Side-chain swaps in a nanobody against a DUF6314 domain-containing protein

The target is a DUF6314 domain-containing protein. Its site consists of strands rich in aromatic and aliphatic side chains, together with loops that carry several charged residues.

Target sequence: MLGPSQAGSTTAGKWAVERQLHDRSAGTRGTFTGVVLFTPTGDDGIILREEGTMRWPTFTGPASREYLLRAADRPDALDVFFADGRPFHRMSFTPQANLDQHWCDPDTYRVAYTCEGPDAFSYTWDVSGPRKDLLLSSVLTRHG

Starting nanobody sequence: EVQLVESGGGLVQAGGSLRLSCVASGIDISGDDMAWYRQPPGNERDWVATIDGGYTYYADSVKGRFTVSRDNAKNTLYLQMNSLEPEDTATYYCWDWFYGIWGQGTLVTVSS

Backbone model:
Amino acid sequence: MLGPSQAGSTTAGKWAVERQLHDRSAGTRGTFTGVVLFTPTGDDGIILREEGTMRWPTFTGPASREYLLRAADRPDALDVFFADGRPFHRMSFTPQANLDQHWCDPDTYRVAYTCEGPDAFSYTWDVSGPRKDLLLSSVLTRHG
Amino acid sequence: EVQLVESGGGLVQAGGSLRLSCVASGIDISGDDMAWYRQPPGNERDWVATIDGGYTYYADSVKGRFTVSRDNAKNTLYLQMNSLEPEDTATYYCWDWFYGIWGQGTLVTVSS
């Protein structure tokens, strides 16, 4: 089961990511393929770096982002922060606690995490707002 | 189609000002955290400024000189750069937090 100890304390890890993007308001679909690297820091944190290629029907281009992860006040969770230190959401694979949300006025971003096995996990972002209706589904598999 | 296009770069003397624009297509940036980054020649890309709802945040090196803003009617993010210094020379990139996408960049050169 993927958790804080598997993600950080035992191995810095490289993961393949495959993401489907569905803009339900526009009726369009895209993909993202890339890698995610979890790198322990010297201060009990983890840097999550994602980079790869975004593809839409008429656009292909690079995409990347970085988050900071820190142990939460529960052993089964990590708190996720933007690179500038602002809080974002909580990552957990425990079934009763695997959901969270982020408010970015006027839109709501809902995340759900699922453990797929010792070397795989998935998550979704379901986004709703006055002019947004998006579903992003990501599957991550460990490279080694 | 999701796309970010930067413009407004150019050559300016130290002490001068420039206003950069980033026009978004295919996404509504009014709800997104958006950021400016810059890449000096031969260096890594550095964070410059972020806009998150009504809040703005700045790297220490630009605080007080740069202002990030957006115009929702034009779906455009701006970076007003005042009191420019030669150390501000870089390619400036617009970035969307949720998709992680980057624009192509616009070059700013500050001469002494």

All structures and binding effects described here are model predictions, and experiments might show something different. Residues are numbered sequentially along each chain, with no antibody numbering scheme, and every swap is in the nanobody.

The first step makes Gly31Phe in CDR1 and Trp97Asn in CDR3, and predicted binding is weaker than for the starting design. Gly31 only grazes the target, whereas Trp97 lies against target Phe82, Phe88, His102 and Tyr109. A small amide probably suits that aromatic patch poorly, but the variant has no reliable pose to confirm this.

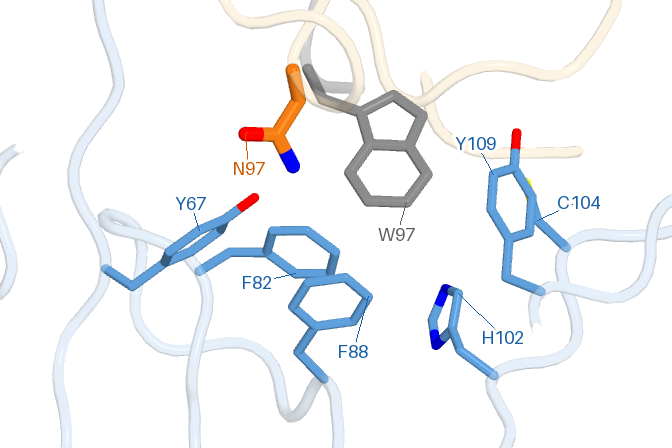
Trp97Asn near target Phe82, Phe88, His102 and Tyr109, with the old side chain gray, the new one orange and target residues blue. Only one of the repeated predictions is pictured each time, with dashes for its possible hydrogen bonds; some don't hold up in repeat predictions, and the text doesn't count them.

With Ser30Glu and Gly31Trp in CDR1, predicted binding is essentially unchanged. Both original residues hardly reach the target, while Glu30 forms a salt bridge with target Arg131 and Trp31 rests on target Pro106. These added contacts bring no evident benefit, and the starting design is kept.

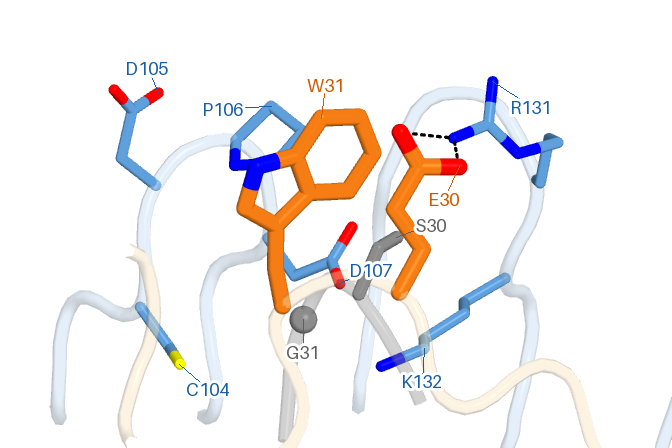
Ser30Glu and Gly31Trp beside target Pro106, Arg131 and Lys132.

The CDR3 swaps Tyr99Lys and Ile101Phe weaken predicted binding. Tyr99 sits against target Leu21, Met54 and Trp56, and Ile101 also touches that methionine. The variant cannot be placed with confidence. A charge on this hydrophobic surface may be costly, though the bulkier Phe101 could also contribute.

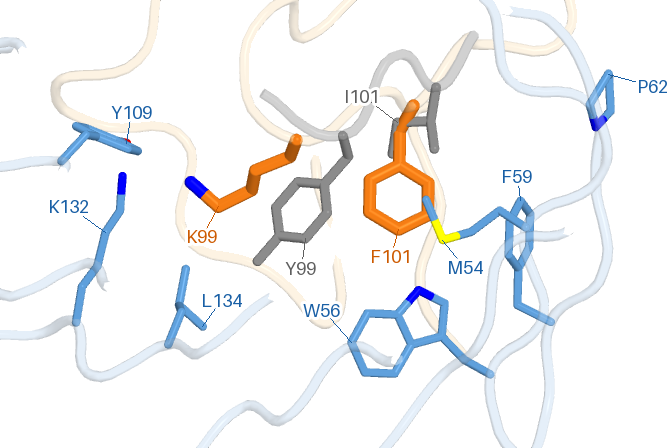
Tyr99Lys and Ile101Phe laid onto the earlier pose, near target Met54, Trp56 and Phe59.

Pairing Trp97Glu with Gly100Lys also gives weaker predicted binding. In the starting design, Trp97 covers the aromatic patch and Gly100 shares a backbone hydrogen bond with target Ser64. No dependable pose emerges, plausibly because charged groups are hard to bury in this part of the interface.

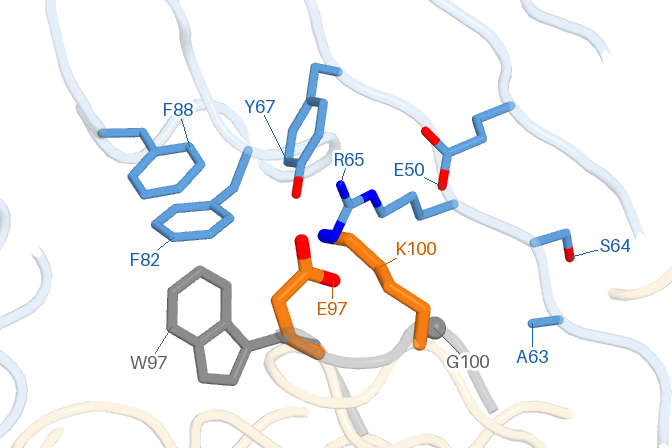
Trp97Glu and Gly100Lys laid onto the earlier pose, with target Ser64, Arg65, Phe82 and Phe88.

After Phe98Lys and Gly100Arg, predicted binding is again weaker. Phe98 contacts target Tyr109, Trp125, Val127, Leu134 and Leu136, a largely nonpolar surface that lysine would be expected to match poorly. Arginine also adds bulk and charge where the binder backbone meets target Ser64. The variant's placement is uncertain, and the two effects cannot be separated.

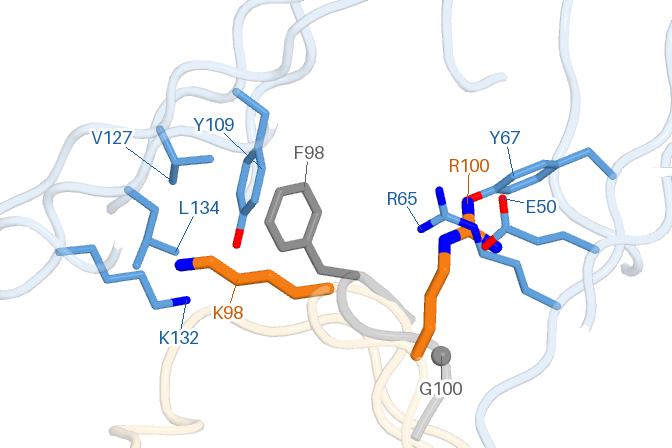
Phe98Lys and Gly100Arg laid onto the earlier pose, near target Arg65, Tyr109, Val127 and Leu134.

The next step combines Ser30His with Tyr99Phe, and predicted binding is stronger. His30 lightly brushes target Asp105, Pro106 and Arg131. Phe99 keeps target Leu21 and Met54 but trades Trp56 for Leu134 and Leu136, suggesting that a ring without a hydroxyl settles well among the leucines. Elsewhere, binder Trp102 gains a backbone hydrogen bond with target Pro62, and binder Tyr57 leaves target Arg86. Neither swap is tested alone, and both enter the best design so far.

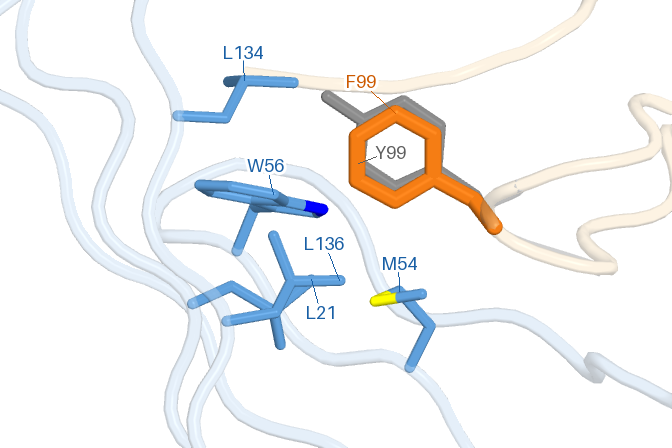
Tyr99Phe among target Leu21, Met54, Trp56, Leu134 and Leu136.

On this new background, Trp95Tyr and Gly100Leu in CDR3 make predicted binding much weaker. Trp95 hydrogen-bonds to the backbone of target Ser64 and leans on target Arg65, while Gly100 pairs with the same serine. Changing both may disturb the fit along this strand, although the variant yields no trustworthy pose.

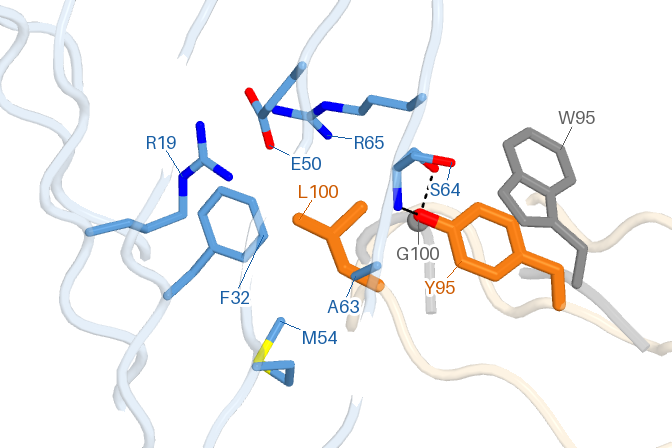
Trp95Tyr and Gly100Leu near target Met54, Ala63, Ser64 and Arg65.

Asp28Gln in CDR1, made together with Trp97Thr, leaves predicted binding far weaker. Asp28 forms a salt bridge with target Arg131, which neutral glutamine cannot reproduce, and threonine offers the aromatic patch much less surface than tryptophan. Either loss could matter, and the new contacts remain unresolved.

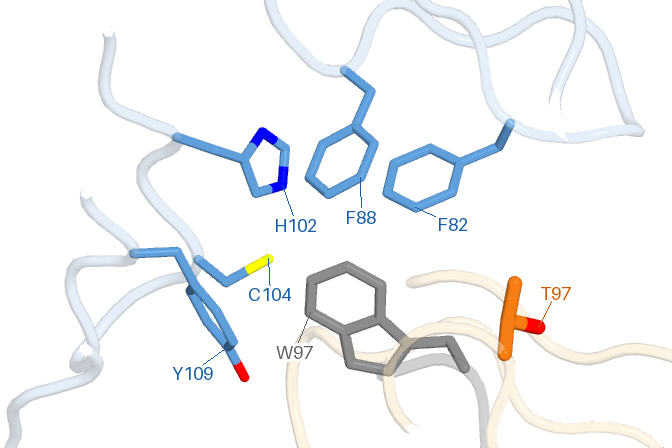
Trp97Thr beside target Phe82, Phe88, His102, Cys104 and Tyr109.

When Asp52Asn in CDR2 accompanies Trp97Tyr, predicted binding is weaker. The salt bridge from Asp52 to target Arg86 fades to a marginal contact. Tyr97 keeps target Phe82 but loses Phe88, His102, Cys104 and Tyr109, so a smaller aromatic ring appears not to span the patch. Binder Trp102 also loses its bond to target Pro62, and contacts gained elsewhere do not compensate.

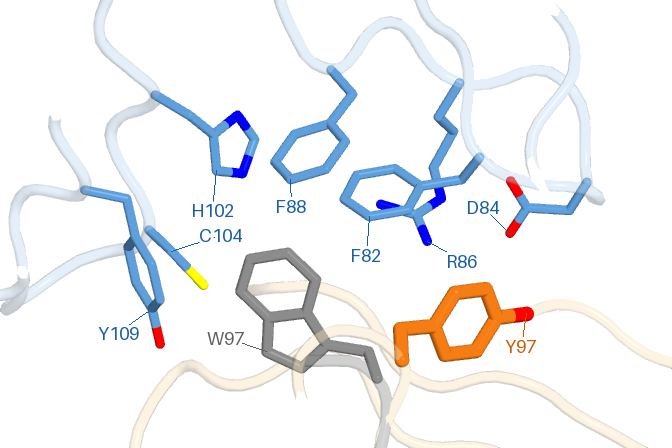
Trp97Tyr with target Phe82, Phe88, His102 and Tyr109.

Asp33Glu in CDR1 and Ile101Ala in CDR3 together strengthen predicted binding. The longer Glu33 preserves the salt bridge with target Arg86. Ala101 only skims target Met54, where isoleucine had rested, and binder Val2 now reaches that methionine. A smaller residue may let its neighbors settle, but the contacts do not clearly explain the gain. Both swaps are carried forward.

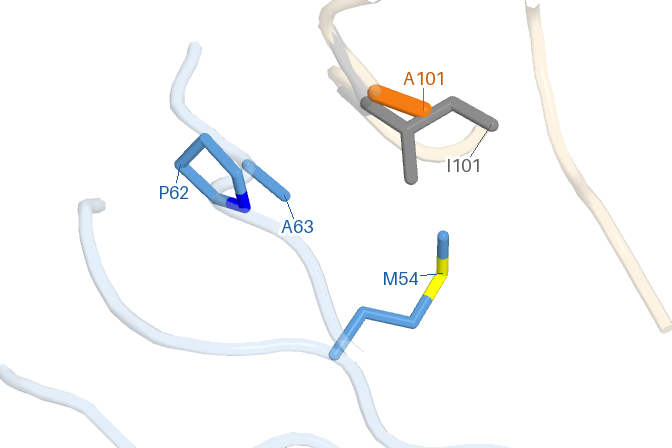
Ile101Ala next to target Met54, Pro62 and Ala63.

With Trp97Arg and the reversal Ala101Ile, predicted binding is much weaker than for the best design so far. Trp97 at this stage contacts target Phe82, Phe88 and Tyr109, and the variant has no well-defined pose. Earlier designs accommodate Ile101, which casts suspicion on the charged Arg97, although the reversal may share the cost.

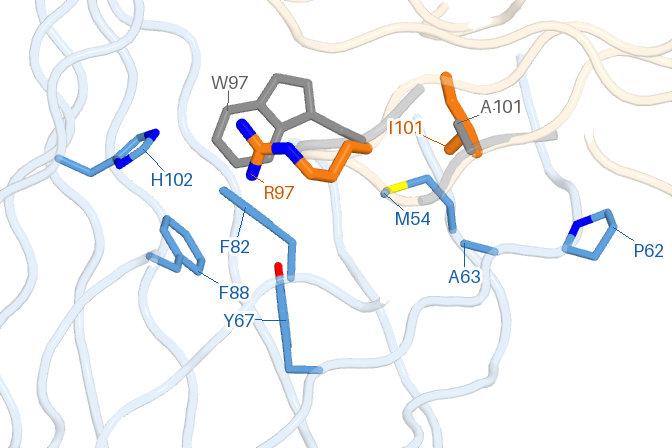
Trp97Arg and Ala101Ile near target Met54, Pro62, Phe82 and Phe88.

Tyr57Val in CDR2 and Gly100Pro in CDR3 give stronger predicted binding. Tyr57 has no consistent contact by now, and Val57 only just reaches target Arg86. Pro100 adds contact with target Met54 and keeps the backbone bond to target Ser64, presumably through its carbonyl, since proline has no amide hydrogen. Its compact ring may brace the loop in a way that lysine, arginine and leucine cannot, though its effect is not isolated. Both swaps are kept.

The pose also shifts in this step. Binder Trp97 now lies against target Arg65, Phe88, Tyr109, Trp125 and Leu136 and hydrogen-bonds to target Tyr67. Binder His30 gains a backbone hydrogen bond with target Lys132, while binder Glu33 and Trp47 meet target Phe82 and Asp84, respectively.

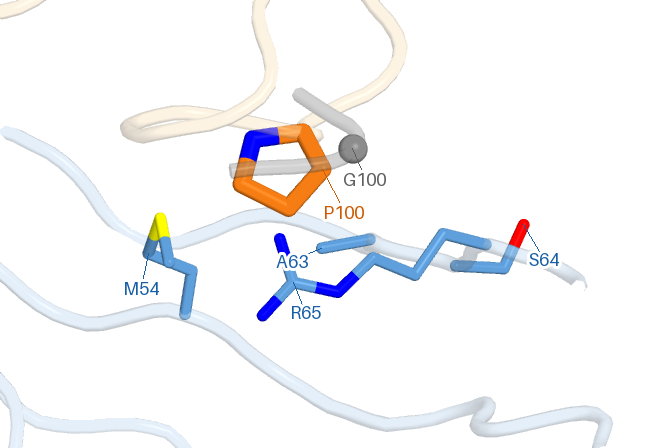
Gly100Pro alongside target Met54, Ala63, Ser64 and Arg65.

Following Asp32Gln in CDR1 and Trp97Asn, predicted binding is far weaker. Asp32 sits near the like charge of target Asp107 but forms a salt bridge with target Lys132, so glutamine would remove an attraction along with a repulsion. Asparagine is unlikely to fill the space that Trp97 now occupies. No reliable pose is available to check either idea.

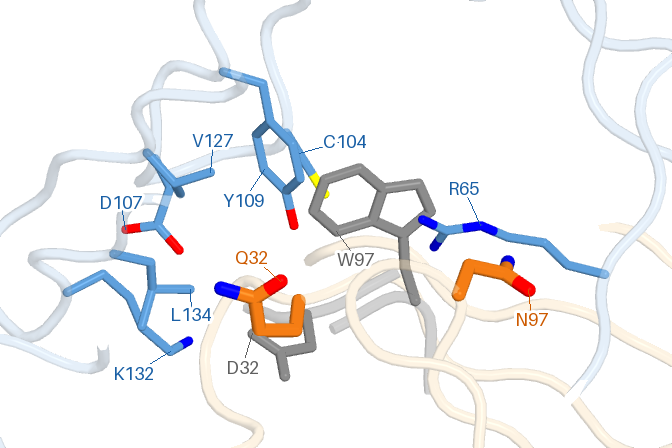
Asp32Gln and Trp97Asn laid onto the earlier pose, with target Arg65, Asp107, Tyr109 and Lys132.

The neighboring CDR2 swaps Asp52Gln and Gly53Leu weaken predicted binding greatly. Gln52 still touches target Cys104 but loses the salt bridge with target Arg86. Leu53 presses on target Asp105, which glycine scarcely reached, and binder His30 loses contact with target Pro106. As with Asp52Asn, the missing charge is a plausible cause, though replacing glycine may also strain the loop.

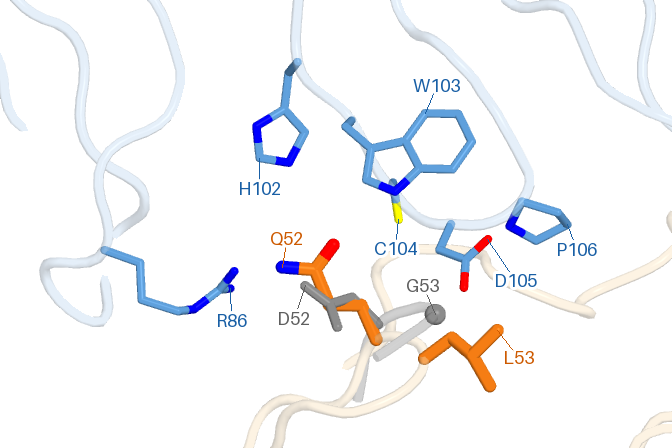
Asp52Gln and Gly53Leu beside target Arg86, Cys104, Asp105 and Pro106.

Combining the reversal Val57Tyr with Trp97Asn makes predicted binding much weaker. Val57 is peripheral, whereas Trp97 is surrounded by target residues including Phe88, Tyr109 and Trp125. Loss of the indole ring seems the likelier explanation, but the variant cannot be positioned reliably.

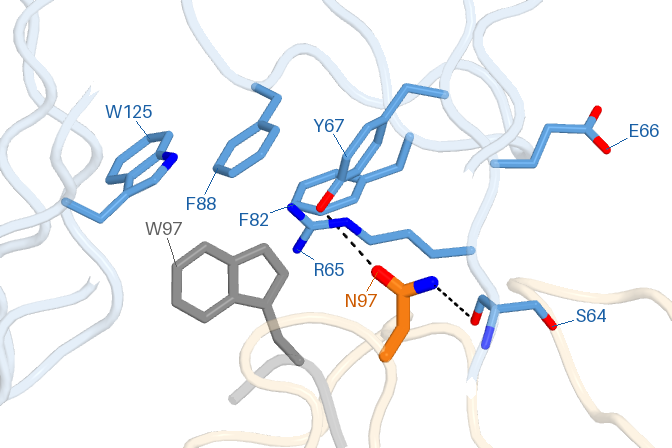
Trp97Asn near target Arg65, Tyr67, Phe88 and Trp125.

The best design overall carries Ser30His, Asp33Glu, Tyr57Val, Tyr99Phe, Gly100Pro and Ile101Ala. Its predicted binding is far stronger than that of the starting nanobody, and its interface is modelled with confidence.

Final sequence: EVQLVESGGGLVQAGGSLRLSCVASGIDIHGDEMAWYRQPPGNERDWVATIDGGYTVYADSVKGRFTVSRDNAKNTLYLQMNSLEPEDTATYYCWDWFFPAWGQGTLVTVSS

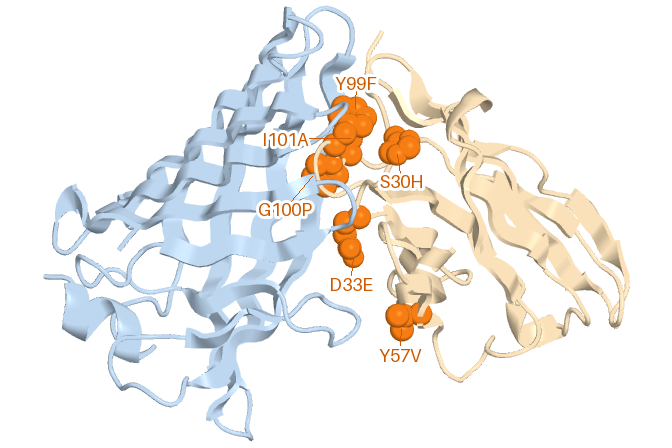
The final complex, with the target pale blue, the nanobody pale orange and the side chains that differ from the start as orange spheres.

Against this target, the predictions favor an aromatic, uncharged CDR3 core. Binder Trp97 sits among target Phe88, Tyr109 and Trp125, and every variant that replaces it has weaker predicted binding, although each also carries a second swap. In the final pose, binder Phe98 covers target Leu21, Trp56, Leu134 and Leu136, while binder Phe99 covers target Met54, Trp56 and Phe59. Binder Trp95, Pro100 and Trp102 hydrogen-bond to the target strand bearing Pro62 and Ser64, and the preferred designs have compact residues at binder positions 100 and 101.

Around this core, the predictions favor acidic binder residues facing basic ones: Asp28 with target Arg131, Asp32 with target Lys132, and Glu33 and Asp52 with target Arg86. Within the limits of paired swaps, they argue against replacing Trp97, placing charges at binder positions 97 to 100, putting a long side chain at position 100, or neutralizing Asp52.